Side-chain changes in a nanobody designed against beta-lactamase

Target, beta-lactamase from Enterobacterales: MKSSSGDLIRYLNANMGLGKVDPSWQQALNDSHKGYYHASEFTQNMMWESYPYPVTLEKLLAGNDGKVILNGVPAKAITPPQPPVQQAWYNKTGSTNGFSTYAVFIPAQKIAVVMLANKSFPNEQRVTAVYNIVQTLKK

Starting nanobody, numbered sequentially along the chain: QVQLQESGGGLVEAGGSLRLSCLGSGLTLSDNLTGWFRQAPGKEREFVASINGRLGITNYADSVKGRFTISRDNAKNTVYLQMSSLKPEDTAVYYCAGFDSSFRLVWGQGTQVTVSS

Modelled complex:
Amino acid sequence: MKSSSGDLIRYLNANMGLGKVDPSWQQALNDSHKGYYHASEFTQNMMWESYPYPVTLEKLLAGNDGKVILNGVPAKAITPPQPPVQQAWYNKTGSTNGFSTYAVFIPAQKIAVVMLANKSFPNEQRVTAVYNIVQTLKK
Amino acid sequence: QVQLQESGGGLVEAGGSLRLSCLGSGLTLSDNLTGWFRQAPGKEREFVASINGRLGITNYADSVKGRFTISRDNAKNTVYLQMSSLKPEDTAVYYCAGFDSSFRLVWGQGTQVTVSS
């Protein structure tokens, strides 16, 4: 079985500069971490949503609330875009091959965690589970 | 089968404009990051511009800022590169690339852009 989790881990590693990827794409991935908008709970990057690290579970739950994800949040443009931040929790909810996903990476800590779950699994519980995993990985 | 197909390349005089298209087949460009890249003869491939198809957030290499615009039409599963104020230095094979739903990198075959002085 060619695992979508294995491909996703390689993708997260590339986002942290730890994998091997075409050098021109490495620059594009690094630039995707620029901060483009300030929302109430997070900075909107190109495709990631980021928080200064360390971050509280309360903030992560607020930023990943289903209401915020579906309806959007008023946001203030950052001009020029904020340079990529290494001490940040980058996350994204989404789907791959029909599973719900929650992907997290923290460049400064070299931590990447991905959770694949049944679509009915509550988002709050996914965020909490990954938060607890990261807490056990940090020193 | 997952495929990206570029089109719209050609010969254009300096100062002119050209619009490139990148059509996705077997992958949905709105789901992830799509980029344009270029490679001139004897040079390394370089980043040109990228777009998040869902949110429309864009990023550009310094060398093309203000002259090139990346955009998308999600209904047509297509990403565009509008090139203006073209210079001979923009002569290259232009590639689009993006990640499929399994987060594997997919490259198009390339389209030649030649800017005559």
């Amino acid at each position: 079985m060619k695992s979508s989790s294995g491909d996703l881990i390689r993708y997260l590693n590339a986002n942290m500069g730890l994998g091997k990827v075409d050098p021109s794409w490495q620059q594009a991935l690094n630039d995707s971490h620029k901060g483009y908008y300030h929302a109430s709970e997070f900075t909107q990057n190109m495709m990631w949503e980021s928080y200064p690290y360390p971050v509280t579970l309360e903030k992560l739950l607020a930023g990943n609330d289903g209401k915020v994800i579906l309806n959007g949040v008023p946001a203030k443009a950052i001009t020029p875009p904020q340079p990529p931040v290494q001490q940040a929790w980058y996350n994204k909810t989404g789907s791959t091959n029909g599973f719900s996903t929650y992907a997290v990476f923290i460049p400064a800590q070299k931590i990447a965690v991905v959770m694949l779950a049944n679509k009915s699994f509550p988002n709050e519980q996914r965020v909490t589970a990954v938060y607890n995993i990261v807490q056990t990985l940090k020193k | 089968q997952v495929q990206l197909q570029e089109s719209g390349g050609g010969l254009v005089e300096a100062g002119g404009s050209l619009r490139l298209s990148c059509l996705g087949s077997g992958l949905t460009l709105s789901d992830n990051l799509t980029g344009w890249f270029r490679q001139a003869p004897g040079k390394e491939r370089e980043f040109v511009a990228s777009i998040n198809g869902r949110l429309g957030i864009t990023n550009y290499a310094d060398s093309v800022k203000g002259r090139f615009t990346i955009s998308r039409d999600n209904a047509k599963n297509t990403v565009y590169l509008q090139m203006s104020s073209l210079k001979p230095e923009d002569t290259a094979v232009y590639y689009c690339a993006g990640f499929d739903s399994s987060f594997r990198l997919v490259w198009g075959q390339g389209t030649q852009v030649t800017v005559s002085s």

All structures and binding effects reported here were computed, and none was measured.

1. The variant S50F/N59G/G98A altered CDR2 and CDR3. Binder N59 had hydrogen-bonded to target D31, K34 and Y36, while binder S50 and G98 grazed target M46 and W25, respectively. The binding prediction was a large loss. No reliable pose emerged. Removal of the N59 hydrogen bonds was a plausible cause, but was not tested separately.

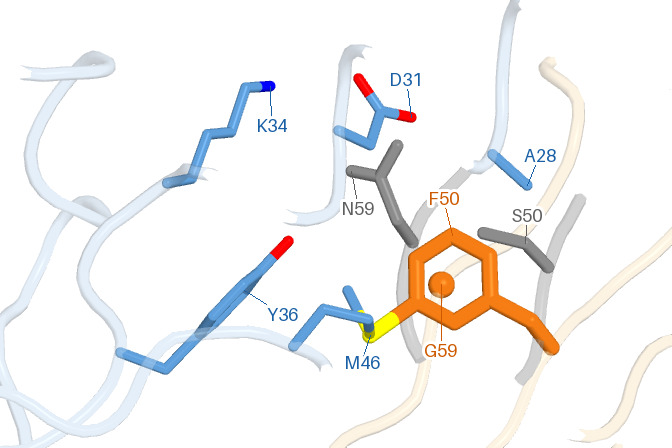
N59G and S50F near target D31, K34, Y36 and M46, with old side chains gray, new ones orange and target residues blue. In every panel, a dashed line is a polar contact in that particular model; the description keeps to bonds found in a majority of the models.

2. L55R replaced a CDR2 leucine that lightly touched target Q44 and M46. With this change, predicted binding weakened sharply. The binder could not be placed with confidence, and the leucine's sparse contacts did not explain so large an effect.

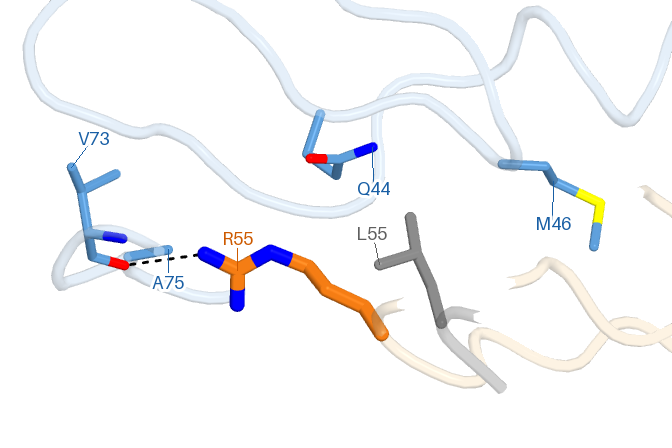
L55R beside target Q44 and M46.

3. N52S shortened a CDR2 residue that lay against target M46 and hydrogen-bonded to its backbone. With serine in place, the binder was predicted to bind more tightly, and this variant became the baseline. Serine kept both interactions, so the benefit may have come from an easier fit in a confined space.

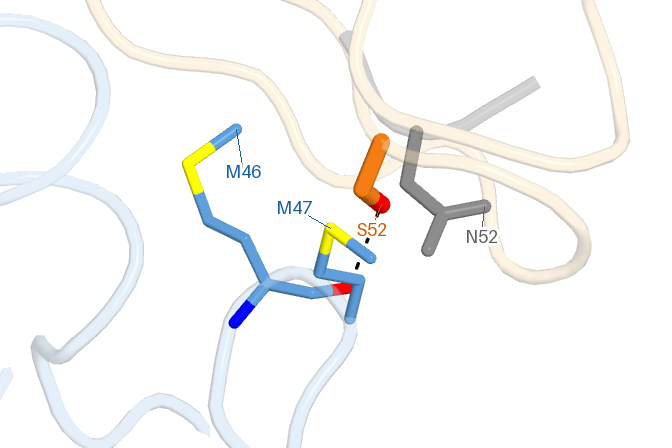
N52S beside target M46 and M47.

4. I57Y enlarged a CDR2 side chain nestled against target Y36, Y37 and M46. Taken alone, it was expected to bind far less tightly than the baseline. No dependable complex was obtained, possibly because the ring did not fit the space occupied by isoleucine.

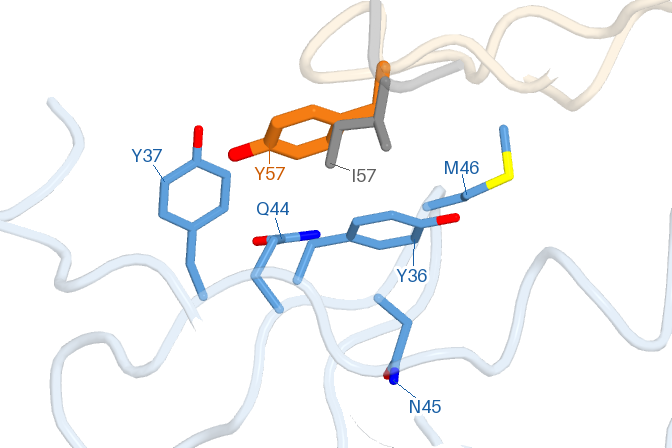
I57Y among target Y36, Y37 and M46.

5. S52L/N59W/F99L changed binder S52, bonded to the target M46 backbone; binder N59, bonded to target D31 and K34; and binder F99, which contacted target Y11, W25 and L29. The computed result was a large loss, with no credible pose. Crowding in CDR2, lost hydrogen bonds or removal of the CDR3 ring could each have contributed.

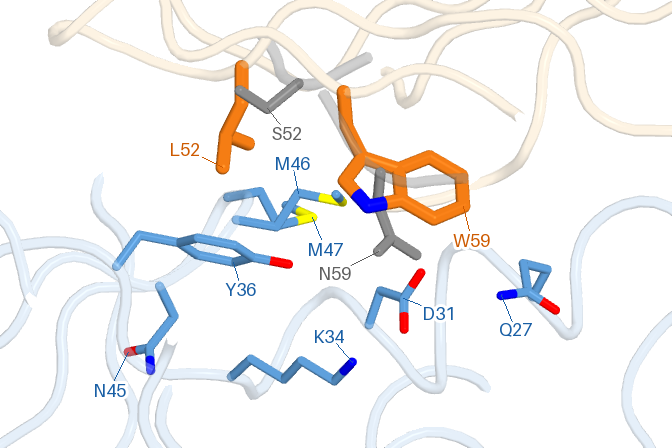
N59W and S52L near target D31, K34 and M46.

6. S52V/L55R/I57L altered CDR2 residues that together covered target Y36, Y37, Q44 and M46. With these changes, modelled binding weakened greatly and the pose was uncertain. L55R had been damaging in the starting design and may have sufficed here, leaving the other effects unknown.

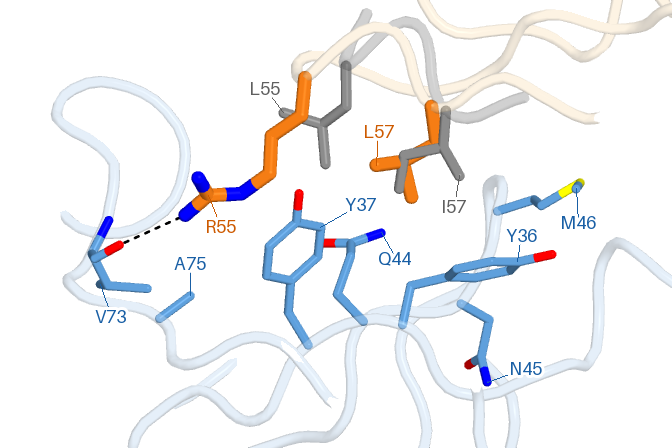
I57L and L55R near target Y36, Y37, Q44 and M46.

7. G35F/S50N/S52D replaced binder G35 and S50, which skimmed target W25 and M46, respectively, and binder S52, which bonded to the target M46 backbone. Once these changes were made, the binder was predicted to bind more loosely. Binder F35 met target W25 and A28, binder N50 rested on target M46, and binder D52 bonded instead to the target M47 backbone. Packing was lost elsewhere, including that of binder F99 on target L29, suggesting that the larger residues disturbed the fit.

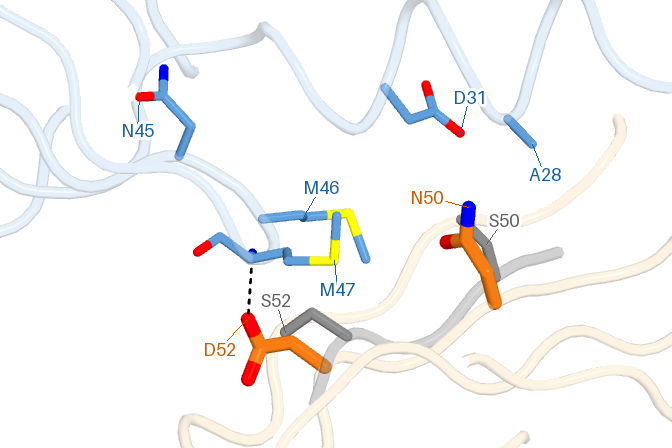
S52D and S50N near target M46 and M47.

8. L105E put an acid in place of a CDR3 leucine resting on target W25. By itself, it was expected to bind about as tightly as the baseline, and it was not retained. The glutamate contacted target V21 and W25 and hydrogen-bonded to the target D22 backbone, while binder R45 gained a salt bridge to that aspartate. The cost of partly burying a charge may have offset these additions.

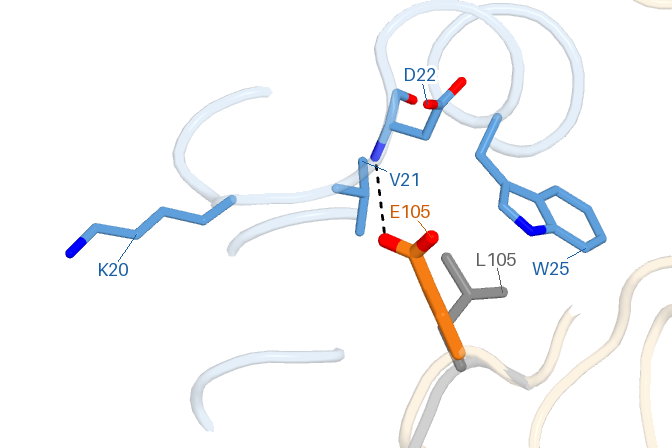
L105E beside target V21, D22 and W25.

9. L33M/I51L/I57V exchanged hydrophobic residues. Binder L33 had contacted target W25 and M46, binder I51 had grazed target M46, and binder I57 had lain against target Y36, Y37 and M46. The prediction was a large loss. The methionine additionally reached target A28, L29 and M47, the valine kept its partners, and the leucine made no stable contact. Binder N59 lost its bond to target D31, and binder F99 left target L29. These losses may have outweighed the new contacts, although no single change could be blamed.

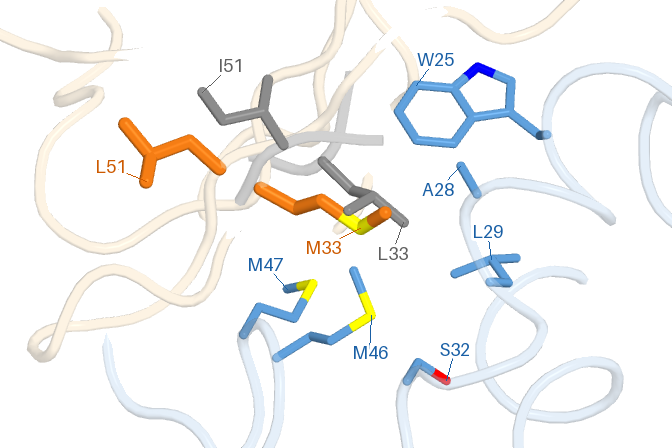
L33M and I51L near target W25, L29, M46 and M47.

10. S50G/S52N/L105E changed the binder serines adjoining target M46 and the leucine on target W25. With this combination, predicted binding weakened. Binder E105 made its earlier contacts but lay near the like charge of target D22, binder R54 approached target K92, and binder N59 lost its bond to target D31. Charge repulsion and the return of the less favored asparagine probably contributed.

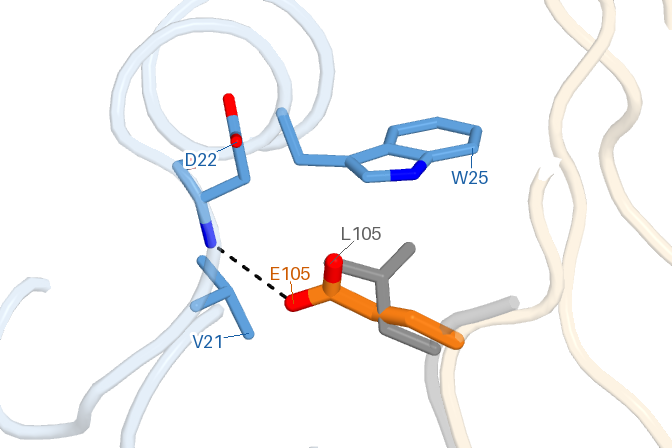
L105E with target V21, D22 and W25.

11. S52W placed an indole where binder serine had bonded to the target M46 backbone. Carrying this change, the binder was predicted to bind far more loosely. No reliable pose was found, consistent with there being little room at position 52.

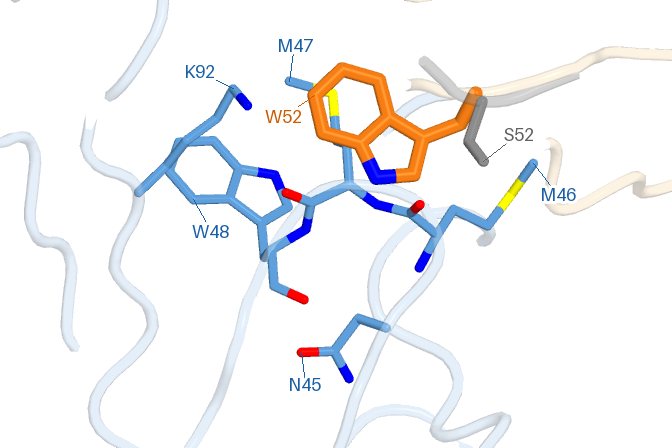
S52W, laid onto the baseline pose, near target N45, M46, M47 and W48.

12. S101V altered a CDR3 residue whose backbone hydrogen-bonded to target T96. Taken alone, it was expected to bind far less tightly than the baseline, and its placement was unresolved. Because the bond came from the main chain, the branched side chain may have acted indirectly, by crowding or reshaping the loop.

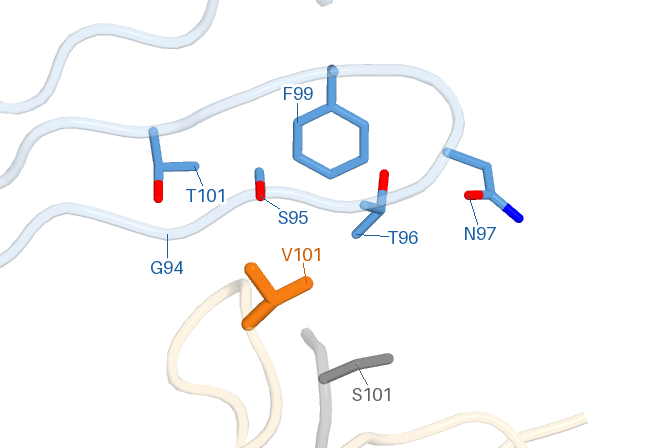
S101V beside target S95, T96 and N97.

13. R104K replaced a CDR3 arginine that formed a salt bridge with target D7 and lay against the like-charged target K2. The binding prediction was essentially unchanged, and arginine was kept. Lysine only brushed target D7, so the loss of an attraction and of a repulsion may have cancelled.

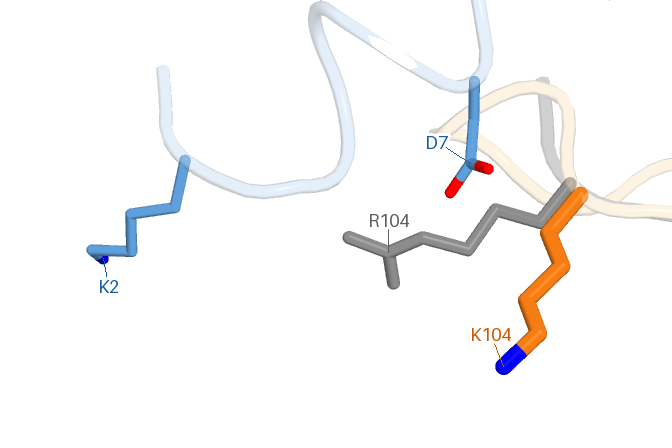
R104K beside target K2 and D7.

14. L33T/G35V/G98A changed the binder leucine on target W25 and M46, along with binder glycines at the edge of that tryptophan. With these changes, computed binding fell steeply and no convincing complex formed. Reduced hydrophobic cover or crowding around target W25 could have been responsible.

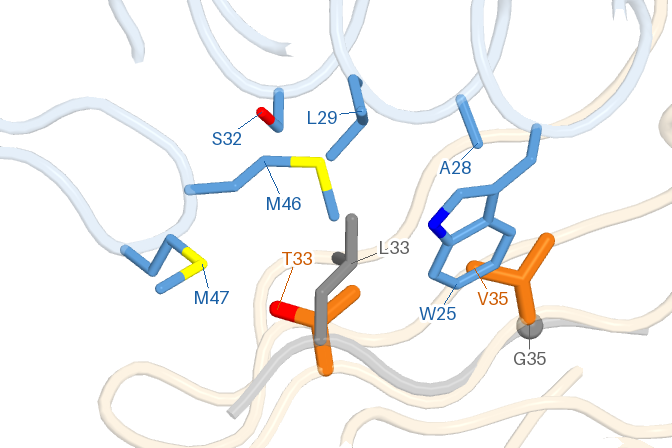
L33T and G35V, laid onto the baseline pose, near target W25, A28 and M46.

15. I57V/N59S/R104E altered the binder's packing on target Y36, Y37 and M46, its hydrogen bonds to target D31 and K34, and its salt bridge to target D7. The resulting binder was predicted to bind much more loosely. The valine kept its partners, but the serine made no lasting contact and the glutamate lay near target D7. The pose shifted, and binder F37 and F47 left target A28. Lost polar anchoring and charge repulsion were both likely contributors.

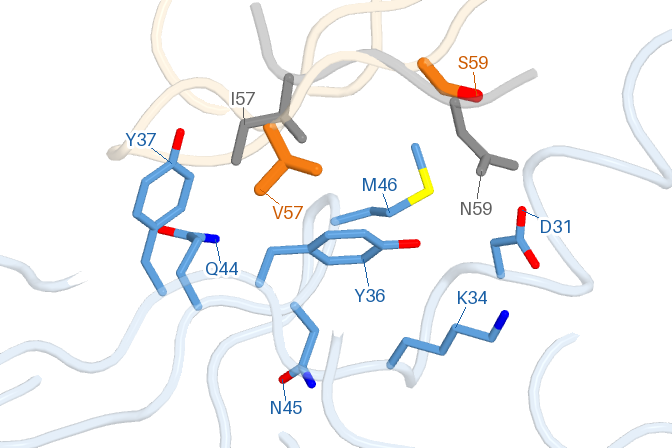
I57V and N59S near target D31, K34, Y36, Y37 and M46.

16. I57Y/S101H/R104N changed the binder isoleucine on target Y36, Y37 and M46, the serine bonded to target T96, and the arginine paired with target D7. This variant was expected to bind far less tightly than the baseline and had no well-defined pose. I57Y had behaved similarly alone and could have accounted for the result.

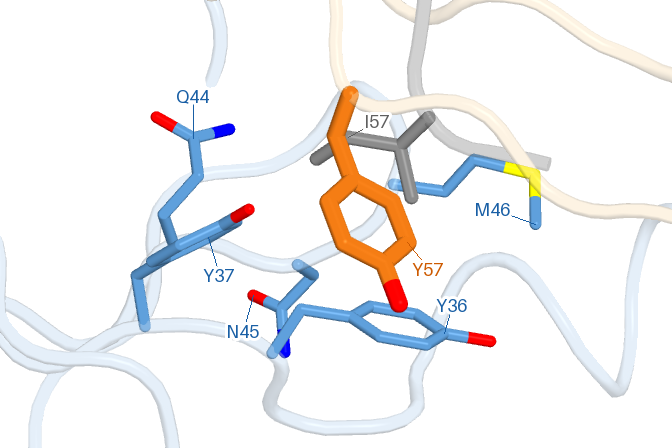
I57Y near target Y36, Y37, Q44 and M46.

17. S52A/F103W/L105E replaced binder S52, bonded to the target M46 backbone; binder F103, lying on target L8 and Y11; and binder L105, lying on target W25. The binding prediction was a gain, and the variant became the baseline. Alanine gave up the hydrogen bond but fitted against target M46 and M47. Tryptophan kept the phenylalanine's partners and extended to target L12 and A103. Glutamate again met target V21, W25 and the D22 backbone, and binder R45 paired with target D22. Since L105E alone had been neutral, the larger ring or the smaller residue at 52 plausibly helped, but neither was isolated.

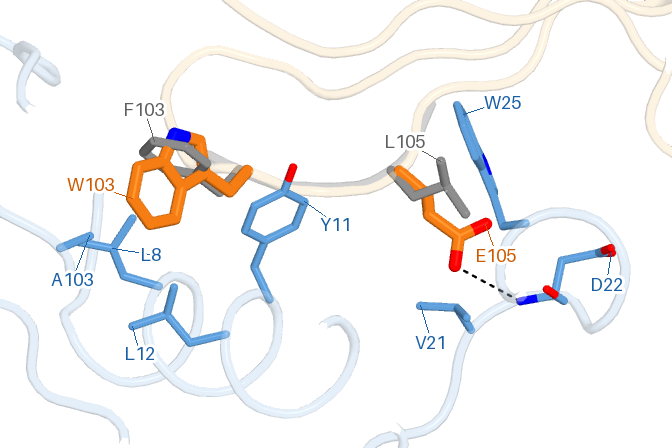
F103W and L105E near target L8, Y11, L12, D22 and W25.

The best design carried N52A/F103W/L105E relative to the start. It was predicted to bind far better than the starting nanobody, and its interface was modelled with confidence.

Final sequence: QVQLQESGGGLVEAGGSLRLSCLGSGLTLSDNLTGWFRQAPGKEREFVASIAGRLGITNYADSVKGRFTISRDNAKNTVYLQMSSLKPEDTAVYYCAGFDSSWREVWGQGTQVTVSS

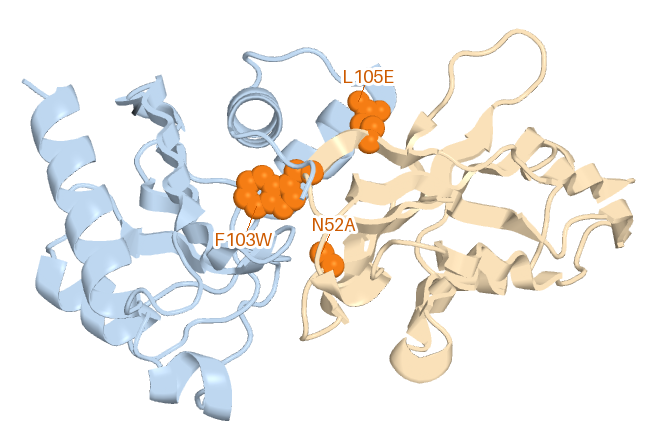
The whole final complex, with the target pale blue, the binder pale orange and side chains that differ from the start as orange spheres.

Overall, the predictions favored hydrophobic and aromatic cover around target W25, supplied by binder L33, F37, A97, F99 and W107, and a large aromatic residue at binder position 103 against target L8, Y11 and L12. Beside target M46, they favored a small residue, serine or alanine, at binder position 52, with isoleucine retained at 57. The favored polar contacts joined binder N59 to target D31 and the binder S101 backbone to target T96. Binder position 104 accepted arginine or lysine near target D7, and binder position 105 accepted leucine or glutamate.

The predictions disfavored bulky rings at binder positions 52 and 57, arginine at 55 and valine at 101. Replacing binder N59, enlarging binder G35 or G98, and removing the positive charge at 104 also accompanied predicted losses, although only in combination with other changes. Additional contacts did not by themselves improve predicted binding, particularly when existing ones were displaced.